# Editing a nanobody against a DUF167 protein

The target is a DUF167 domain-containing protein from the Parcubacteria group.

Target sequence, possibly a single domain: MKEYRIKVLAEQKRESVERARDGRLLVSVNAKRVEGRANERARGLVAEFLSVPVCDVSIVRGHNLPTKTIRVRTA

Starting nanobody, numbered sequentially rather than by an antibody scheme: QVQLVESGGGLVQAGDSLRLSCAASGRTSTIGAAGWFRQAPGKERERVASINFILDIIDYADSVKGRFTISRDNAKRTLYLQMNTLKPEDTAVYYCAAKDWRGRIYWGQGTQVTVSS

Predicted starting complex, target first:
């Protein structure tokens, strides 16, 4: 299992996932800033970006912060 | 929004080495994984090697494991395939591919590799 930092930008007109130069994933979601909705959409986008099932991507720190730590289960 | 251009193909003898390059341009920050595929005449395109830039996972087809090495140079936005101990069965058009955050796959035009016995 590996951990990665992401930054989630809620309420964006366009969704995207990009690799930032500092090593974080920059995740733009259309979902409202209500933590649960933006977090769930961000998990989905990250899972697609990494080509892993969404159930293998969990937020382990920073649930209420824009910068979060995710844990990824790899086979 | 991503363009891929392969180079380095050619005609070589069995046992020779060859290095393929794939130059990427455009919005490459949205790319999380890339790889090399090949297609021989009359066959379906098959994966040769892939790399996940975030997970740092590299995977090879069994037929090339130990002979081919995928690598990249982030500063040059270039993906490489070092092909050693080439065999006639490695003859194919080799394609570079990149996958963006939506799962969309971008392909290069391909470069011909021909290995004579």
């Amino acid at each position: 299992m590996k951990e990665y930092r992401i930054k989630v930008l809620a309420e964006q007109k366009r969704e995207s996932v990009e690799r930032a130069r500092d090593g974080r994933l920059l995740v733009s979601v259309n979902a409202k800033r209500v933590e649960g909705r933006a977090n769930e959409r961000a998990r989905g986008l990250v899972a697609e970006f990494l080509s892993v099932p969404v159930c293998d991507v969990s937020i382990v720190r920073g649930h209420n912060l824009p910068t979060k730590t995710i844990r990824v289960r790899t086979a | 929004q991503v363009q891929l251009v392969e180079s380095g193909g050619g005609l070589v003898q069995a046992g020779d080495s060859l290095r393929l390059s794939c130059a990427a341009s455009g919005r490459t920050s949205t790319i999380g994984a890339a790889g090399w595929f090949r297609q021989a005449p009359g066959k379906e395109r098959e994966r040769v090697a892939s790399i996940n830039f975030i997970l740092d996972i590299i995977d090879y087809a069994d037929s090339v494991k130990g002979r081919f090495t995928i690598s990249r140079d982030n500063a040059k936005r270039t993906l490489y395939l070092q092909m050693n101990t080439l065999k006639p069965e490695d003859t194919a058009v080799y394609y570079c591919a990149a996958k963006d955050w939506r799962g969309r796959i971008y392909w290069g035009q391909g470069t011909q590799v021909t290995v004579s016995s």

The structures and binding effects described here all come from computation, not measurement.

## Design 1: A33V

The binder's Ala33, in CDR1, has no steady contact with the target. Looking at A33V, the predicted binding verdict is strongly favorable. Val33 just grazes target Phe49 and Ser51, which hardly explains so large a gain; its branched side chain may fill a small gap or steady the loop. The edit is carried forward.

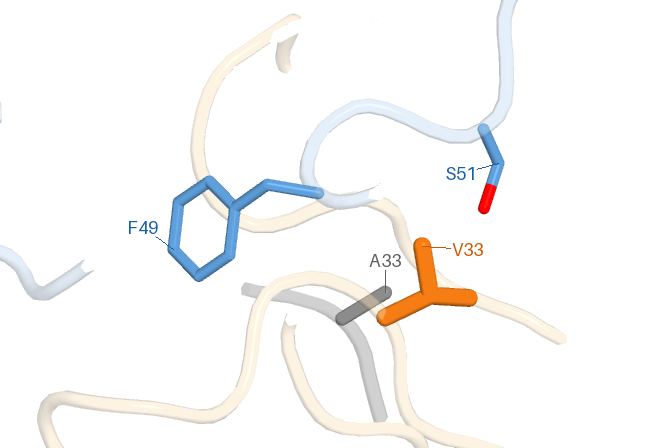
A33V with target Phe49 and Ser51, showing the old side chain in gray, the new one in orange and target residues in blue. Each close-up shows one of several predicted models, with close polar atoms joined by dashes; only those that persist from model to model count as bonds in the text.

## Design 2: G32F+I54V

In CDR1, Gly32 brushes target Phe49, while CDR2's Ile54 sits against target Tyr4, Arg19, Phe49 and Leu50. For G32F+I54V, predicted affinity falls steeply relative to the best design so far. The complex cannot be modelled reliably. A ring at 32 may not fit, or valine may underfill the site at 54, but the pair does not separate these effects.

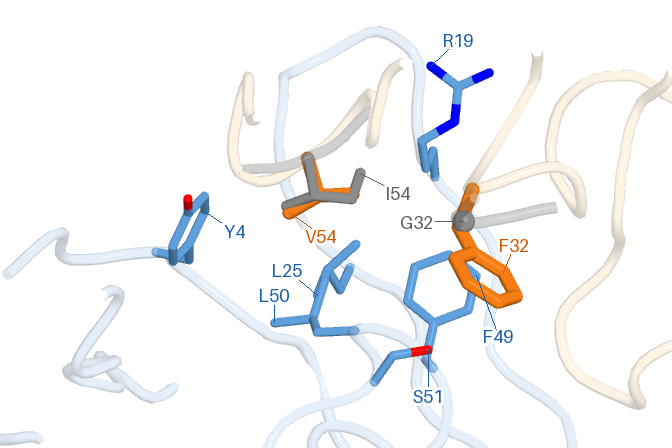
G32F+I54V with target Tyr4, Arg19, Leu25, Phe49, Leu50 and Ser51.

## Design 3: G103M

Gly103, in CDR3, makes only glancing contact with target Glu48. G103M in the binder is predicted to weaken binding greatly. Met103 lies against Glu48, but a greasy side chain is a poor partner for a carboxylate, and the loop may also miss glycine's flexibility.

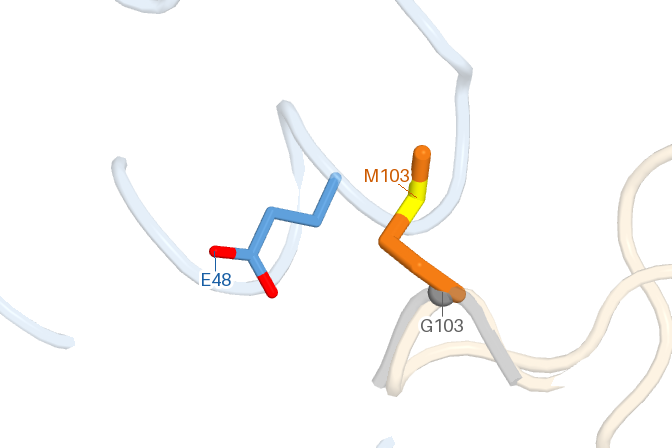
G103M with target Glu48.

## Design 4: G103Y

G103Y puts an aromatic ring in place of the same glycine, at the edge of target Glu48. The takeaway is that modelled binding deteriorates sharply. No dependable binding geometry emerges, although two losses here suggest that bulk is unwelcome.

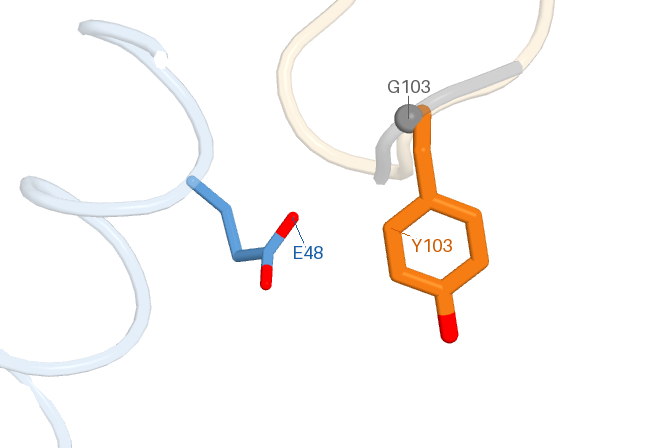
G103Y with target Glu48.

## Design 5: I54L+G103R

This design reshapes Ile54, which contacts target Tyr4, Arg19, Phe49 and Leu50, and puts a positive charge at Gly103, beside target Glu48. For I54L+G103R, the computed verdict is strongly unfavorable.

Arg103 forms a salt bridge with Glu48. Leu54 keeps Tyr4 and Leu50 but trades Arg19 and Phe49 for target Leu25, and backbone hydrogen bonds appear from binder residues 54 and 55 to target Tyr4 and Lys2. These additions apparently cannot pay for the lost glycine, the altered packing, or both.

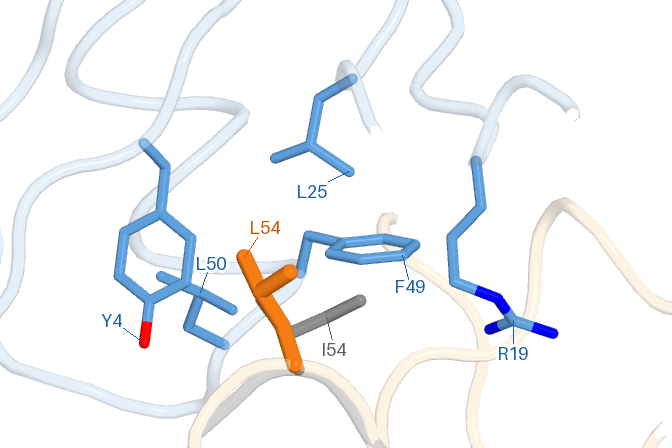
I54L with target Tyr4, Arg19, Leu25, Phe49 and Leu50.

## Design 6: I54A

I54A trims away most of the side chain that meets target Tyr4, Arg19, Phe49 and Leu50. Predicted affinity falls relative to the best design so far, still the A33V variant. The backbone hydrogen bonds to target Tyr4 and Lys2 appear again, but the side-chain packing is gone. This largely hydrophobic patch probably needs filling.

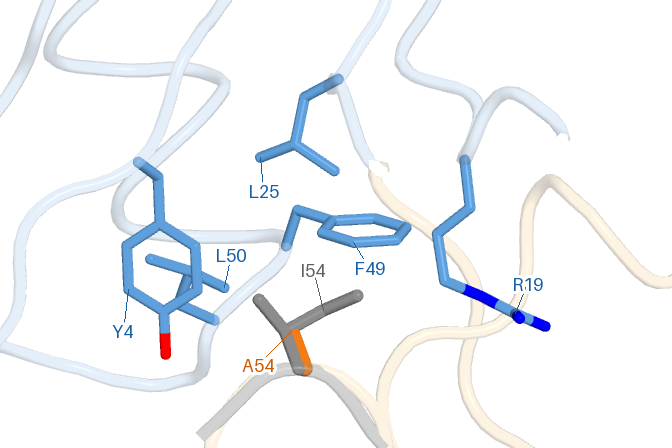
I54A with target Tyr4, Arg19, Leu25, Phe49 and Leu50.

## Design 7: W101F

Trp101, in CDR3, spreads across target Glu15, Ser16, Val17, Leu45 and Phe49. W101F is predicted to weaken binding substantially. Phe101 keeps the other partners but loses Leu45, while binder Ile54 gains a backbone hydrogen bond to target Tyr4. The larger indole seems necessary to span fully from the target's strand to its helix.

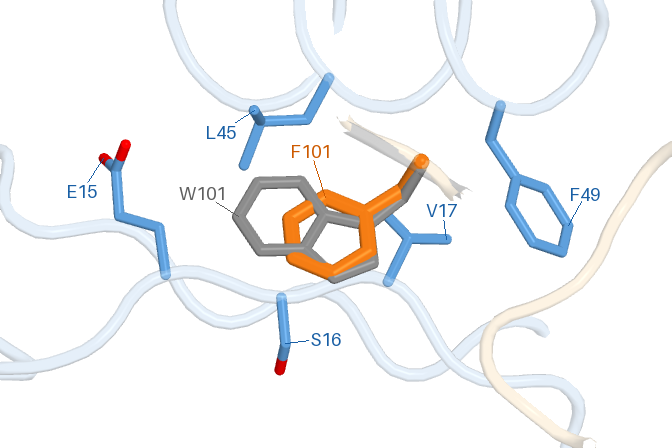
W101F with target Glu15, Ser16, Val17, Leu45 and Phe49.

## Design 8: I31D

Ile31, in CDR1, lightly touches target Arg19 and Phe49. The takeaway for I31D is that predicted binding deteriorates severely. The binder has no trustworthy placement, so there are no new contacts to read. Aspartate could in principle pair with Arg19, but putting a charge beside Phe49 or losing hydrophobic support for the loop may cost more.

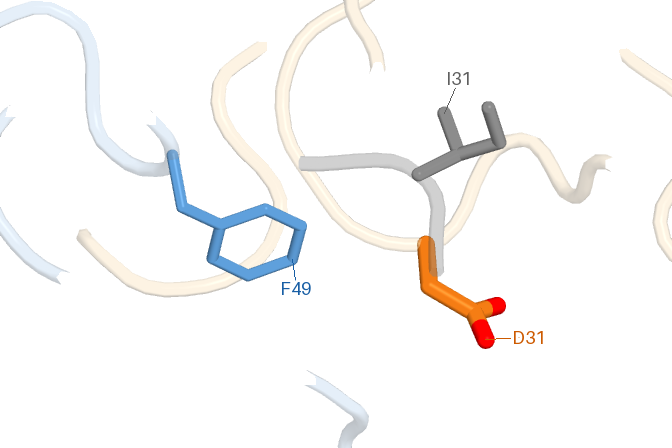
I31D with target Phe49.

## Design 9: R27L+S29A

In CDR1, Arg27 forms a salt bridge with target Glu18. The binder's Ser29 hydrogen-bonds to that glutamate and pairs backbone to backbone with target Arg19. Looking at R27L+S29A, the predicted verdict is strongly unfavorable. The arrangement of the complex becomes uncertain. Stripping both polar partners from Glu18 is a plausible cause, though neither edit is isolated.

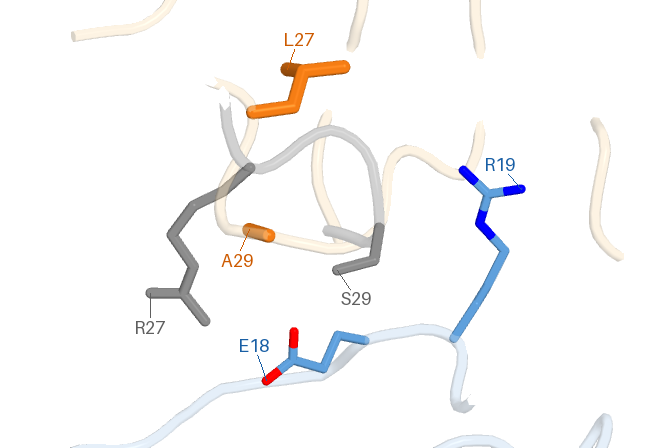
R27L+S29A laid onto the earlier design's pose, with target Glu18 and Arg19.

## Design 10: I54F

I54F enlarges the side chain resting against target Tyr4, Arg19, Phe49 and Leu50. Predicted affinity rises relative to the best design so far. Phe54 retains Tyr4 and Leu50 and exchanges Arg19 and Phe49 for target Arg24 and Leu25, while binder Leu55 loses contact with target Thr74. The broad ring probably fills this patch more completely. I54F is carried forward with A33V.

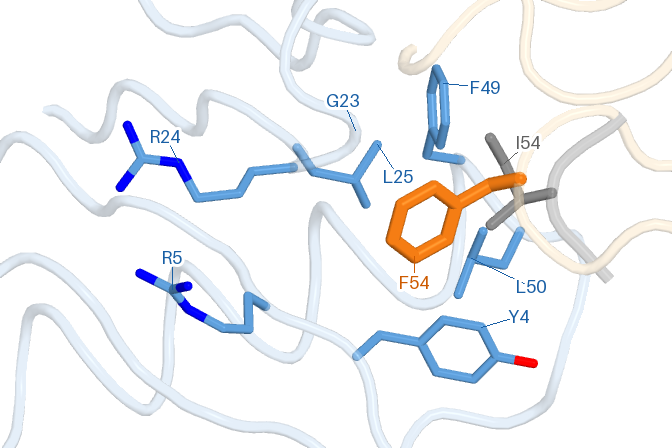
I54F with target Tyr4, Arg5, Gly23, Arg24, Leu25, Phe49 and Leu50.

## Design 11: G103M

With Phe54 in place, the binder's Gly103 still just skims target Glu48. G103M on this background weakens predicted binding. Methionine again settles against Glu48, so the likely mismatch in chemistry or loop shape persists despite the change in CDR2.

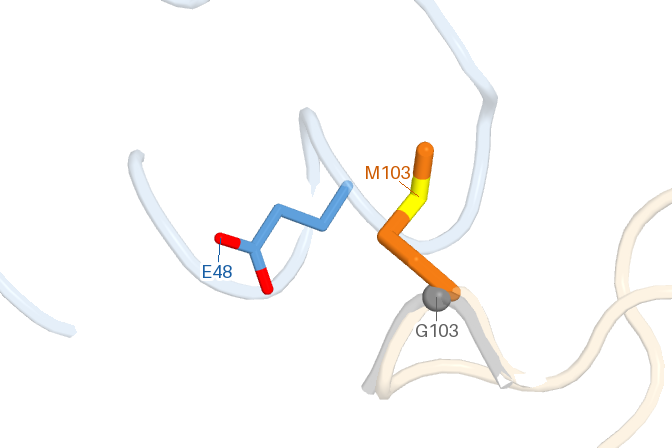
G103M beside target Glu48.

## Design 12: F54L

The binder's Phe54 contacts target Tyr4, Arg24, Leu25 and Leu50. The takeaway for F54L is that modelled binding deteriorates. Leu54 no longer reaches Arg24, and binder Trp101 loses target Leu45. Hydrophobicity alone seems insufficient here; the ring's reach and flat shape probably matter too.

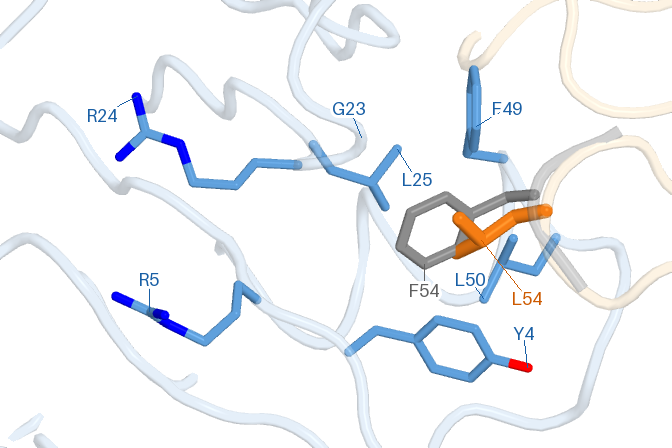
F54L with target Tyr4, Arg5, Gly23, Arg24, Leu25, Phe49 and Leu50.

## Design 13: F53L+G103M

Phe53, in CDR2, leans on target Arg19, and the binder's Gly103 brushes target Glu48. For F53L+G103M, the predicted verdict is neutral, and the pair is not kept. Leu53 maintains the Arg19 contact, and Met103 rests on Glu48. Since G103M alone is a loss on this background, F53L appears to compensate, although the contacts do not show how.

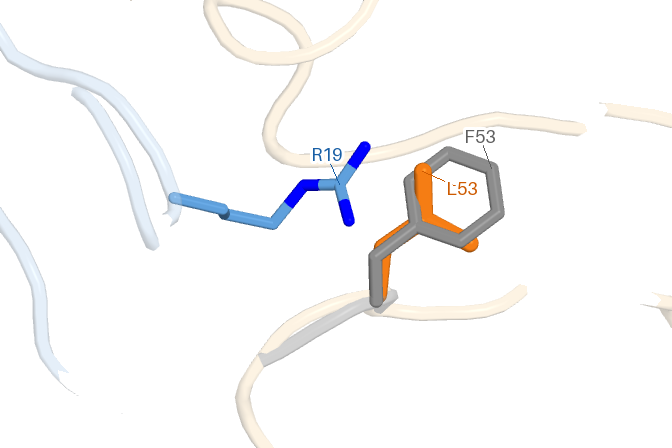
F53L with target Arg19.

## Design 14: G32A

G32A adds just a methyl group where CDR1 grazes target Phe49. Predicted affinity falls far below that of the best design so far.

Ala32 sits more firmly on Phe49, but binder Thr28 and Ile31 lose their backbone hydrogen bonds to target Arg19, and binder Phe53 also lets go of it. New contacts from binder Phe54 to Arg19 and from Leu55 to target Lys2 do not make up the difference. Glycine probably permits the close fit that holds CDR1 against Arg19.

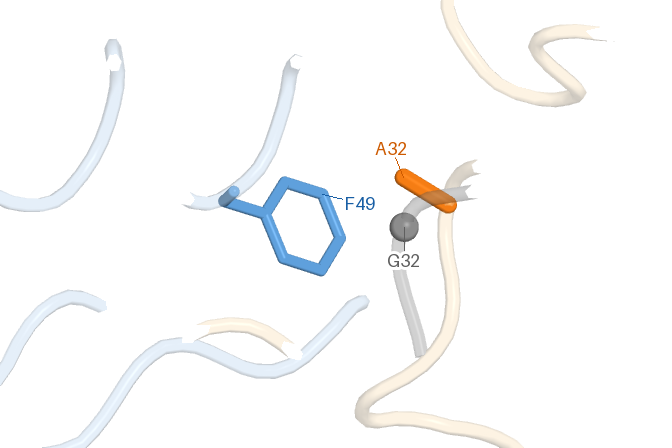
G32A with target Phe49.

## Design 15: L55E+R102I

CDR2's Leu55 nestles against target Tyr4, Leu50 and Val72, while CDR3's Arg102 scarcely reaches target Glu48. L55E+R102I is predicted to weaken binding greatly.

Glu55 finds no steady partner, and Ile102 remains marginal. The hydrogen bonds from binder Ile31 to target Arg19 and from binder Asn52 to the target's Leu50 backbone disappear. Meanwhile, binder Val33 picks up Leu50, and Phe53 picks up target Leu25 and Phe49. A carboxylate on a hydrophobic patch is a likely liability, but losing the positive charge near Glu48 may contribute.

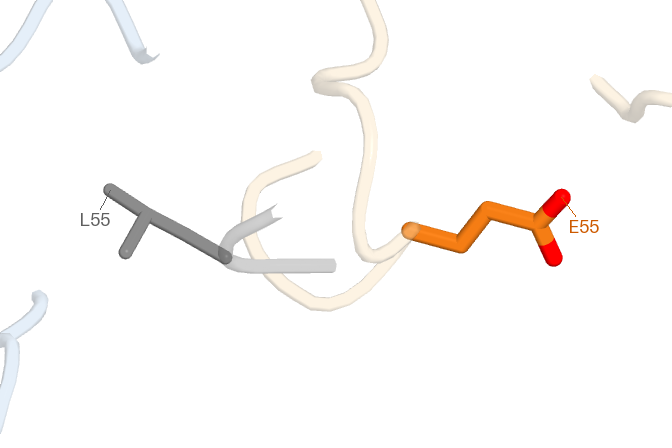
L55E, with the old binder laid onto the new pose.

## Design 16: R27N+F53L

The binder's Arg27 is salt-bridged to target Glu18, and its Phe53 lies against target Arg19. The takeaway for R27N+F53L is that predicted binding improves. Asn27 makes no steady contact, while Leu53 stays on Arg19, so the salt bridge looks dispensable here. The contacts do not explain the gain. Design 13 hints that Leu53 helps, but the share of each edit is unresolved. Both are carried forward.

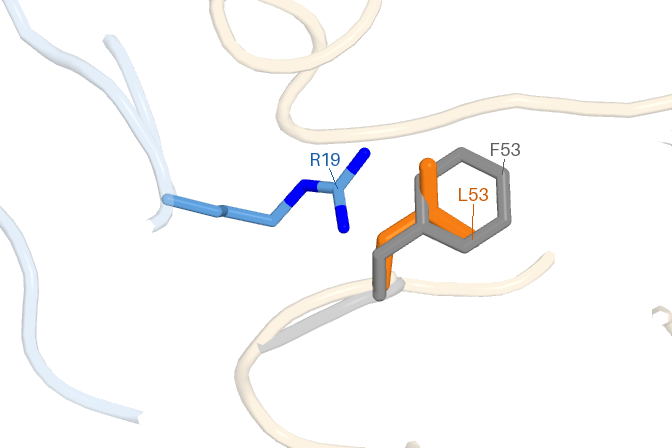
F53L beside target Arg19.

## Design 17: G103Y

In the updated binder, Gly103 retains its faint contact with target Glu48. Looking at G103Y, the predicted verdict is strongly unfavorable. Tyr103 lies against Glu48, yet extra contact again brings no benefit. That suggests the loop needs glycine's small size or backbone freedom.

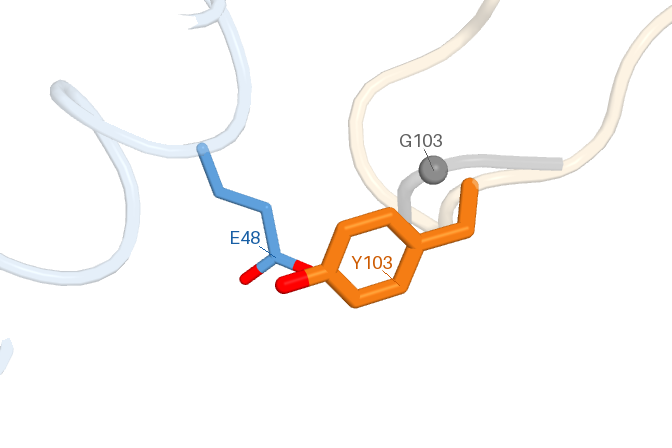
G103Y beside target Glu48.

## What this target wants from a binder

The best design overall is R27N+A33V+F53L+I54F, which has a confidently modelled interface and is predicted to bind far better than the starting nanobody.

Final sequence: QVQLVESGGGLVQAGDSLRLSCAASGNTSTIGVAGWFRQAPGKERERVASINLFLDIIDYADSVKGRFTISRDNAKRTLYLQMNTLKPEDTAVYYCAAKDWRGRIYWGQGTQVTVSS

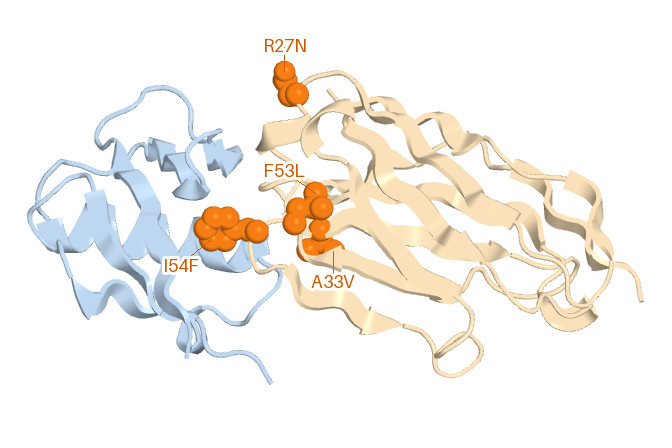
The final complex, with the target pale blue, the binder pale orange and the side chains of R27N+A33V+F53L+I54F as orange spheres.

The predictions favor hydrophobic anchors in CDR2 and CDR3. Phenylalanine is the best residue tried at 54, covering target Tyr4, Arg24, Leu25 and Leu50, while binder Leu55 and Ile57 extend the contact to target Val72 and Thr74. Tryptophan at 101 bridges from target residues 15–17 to the helix bearing Leu45 and Phe49. Valine is preferred to alanine at 33, and leucine suits position 53, against target Arg19.

They also favor keeping the surrounding hydrogen bonds. The backbone of binder Thr28, Ser29 and Ile31 holds target Arg19, and Ser29 also bonds to target Glu18. Binder Asn52 and Lys99 engage the target's Leu50 backbone and Ser51, respectively. Position 27 need not supply a salt bridge.

The predictions argue against replacing the glycines at 32 and 103, shrinking the aromatics at 54 and 101, or putting an acid at 31 and probably at 55. Where a binder glycine only grazes this target, there is not necessarily room for a side chain.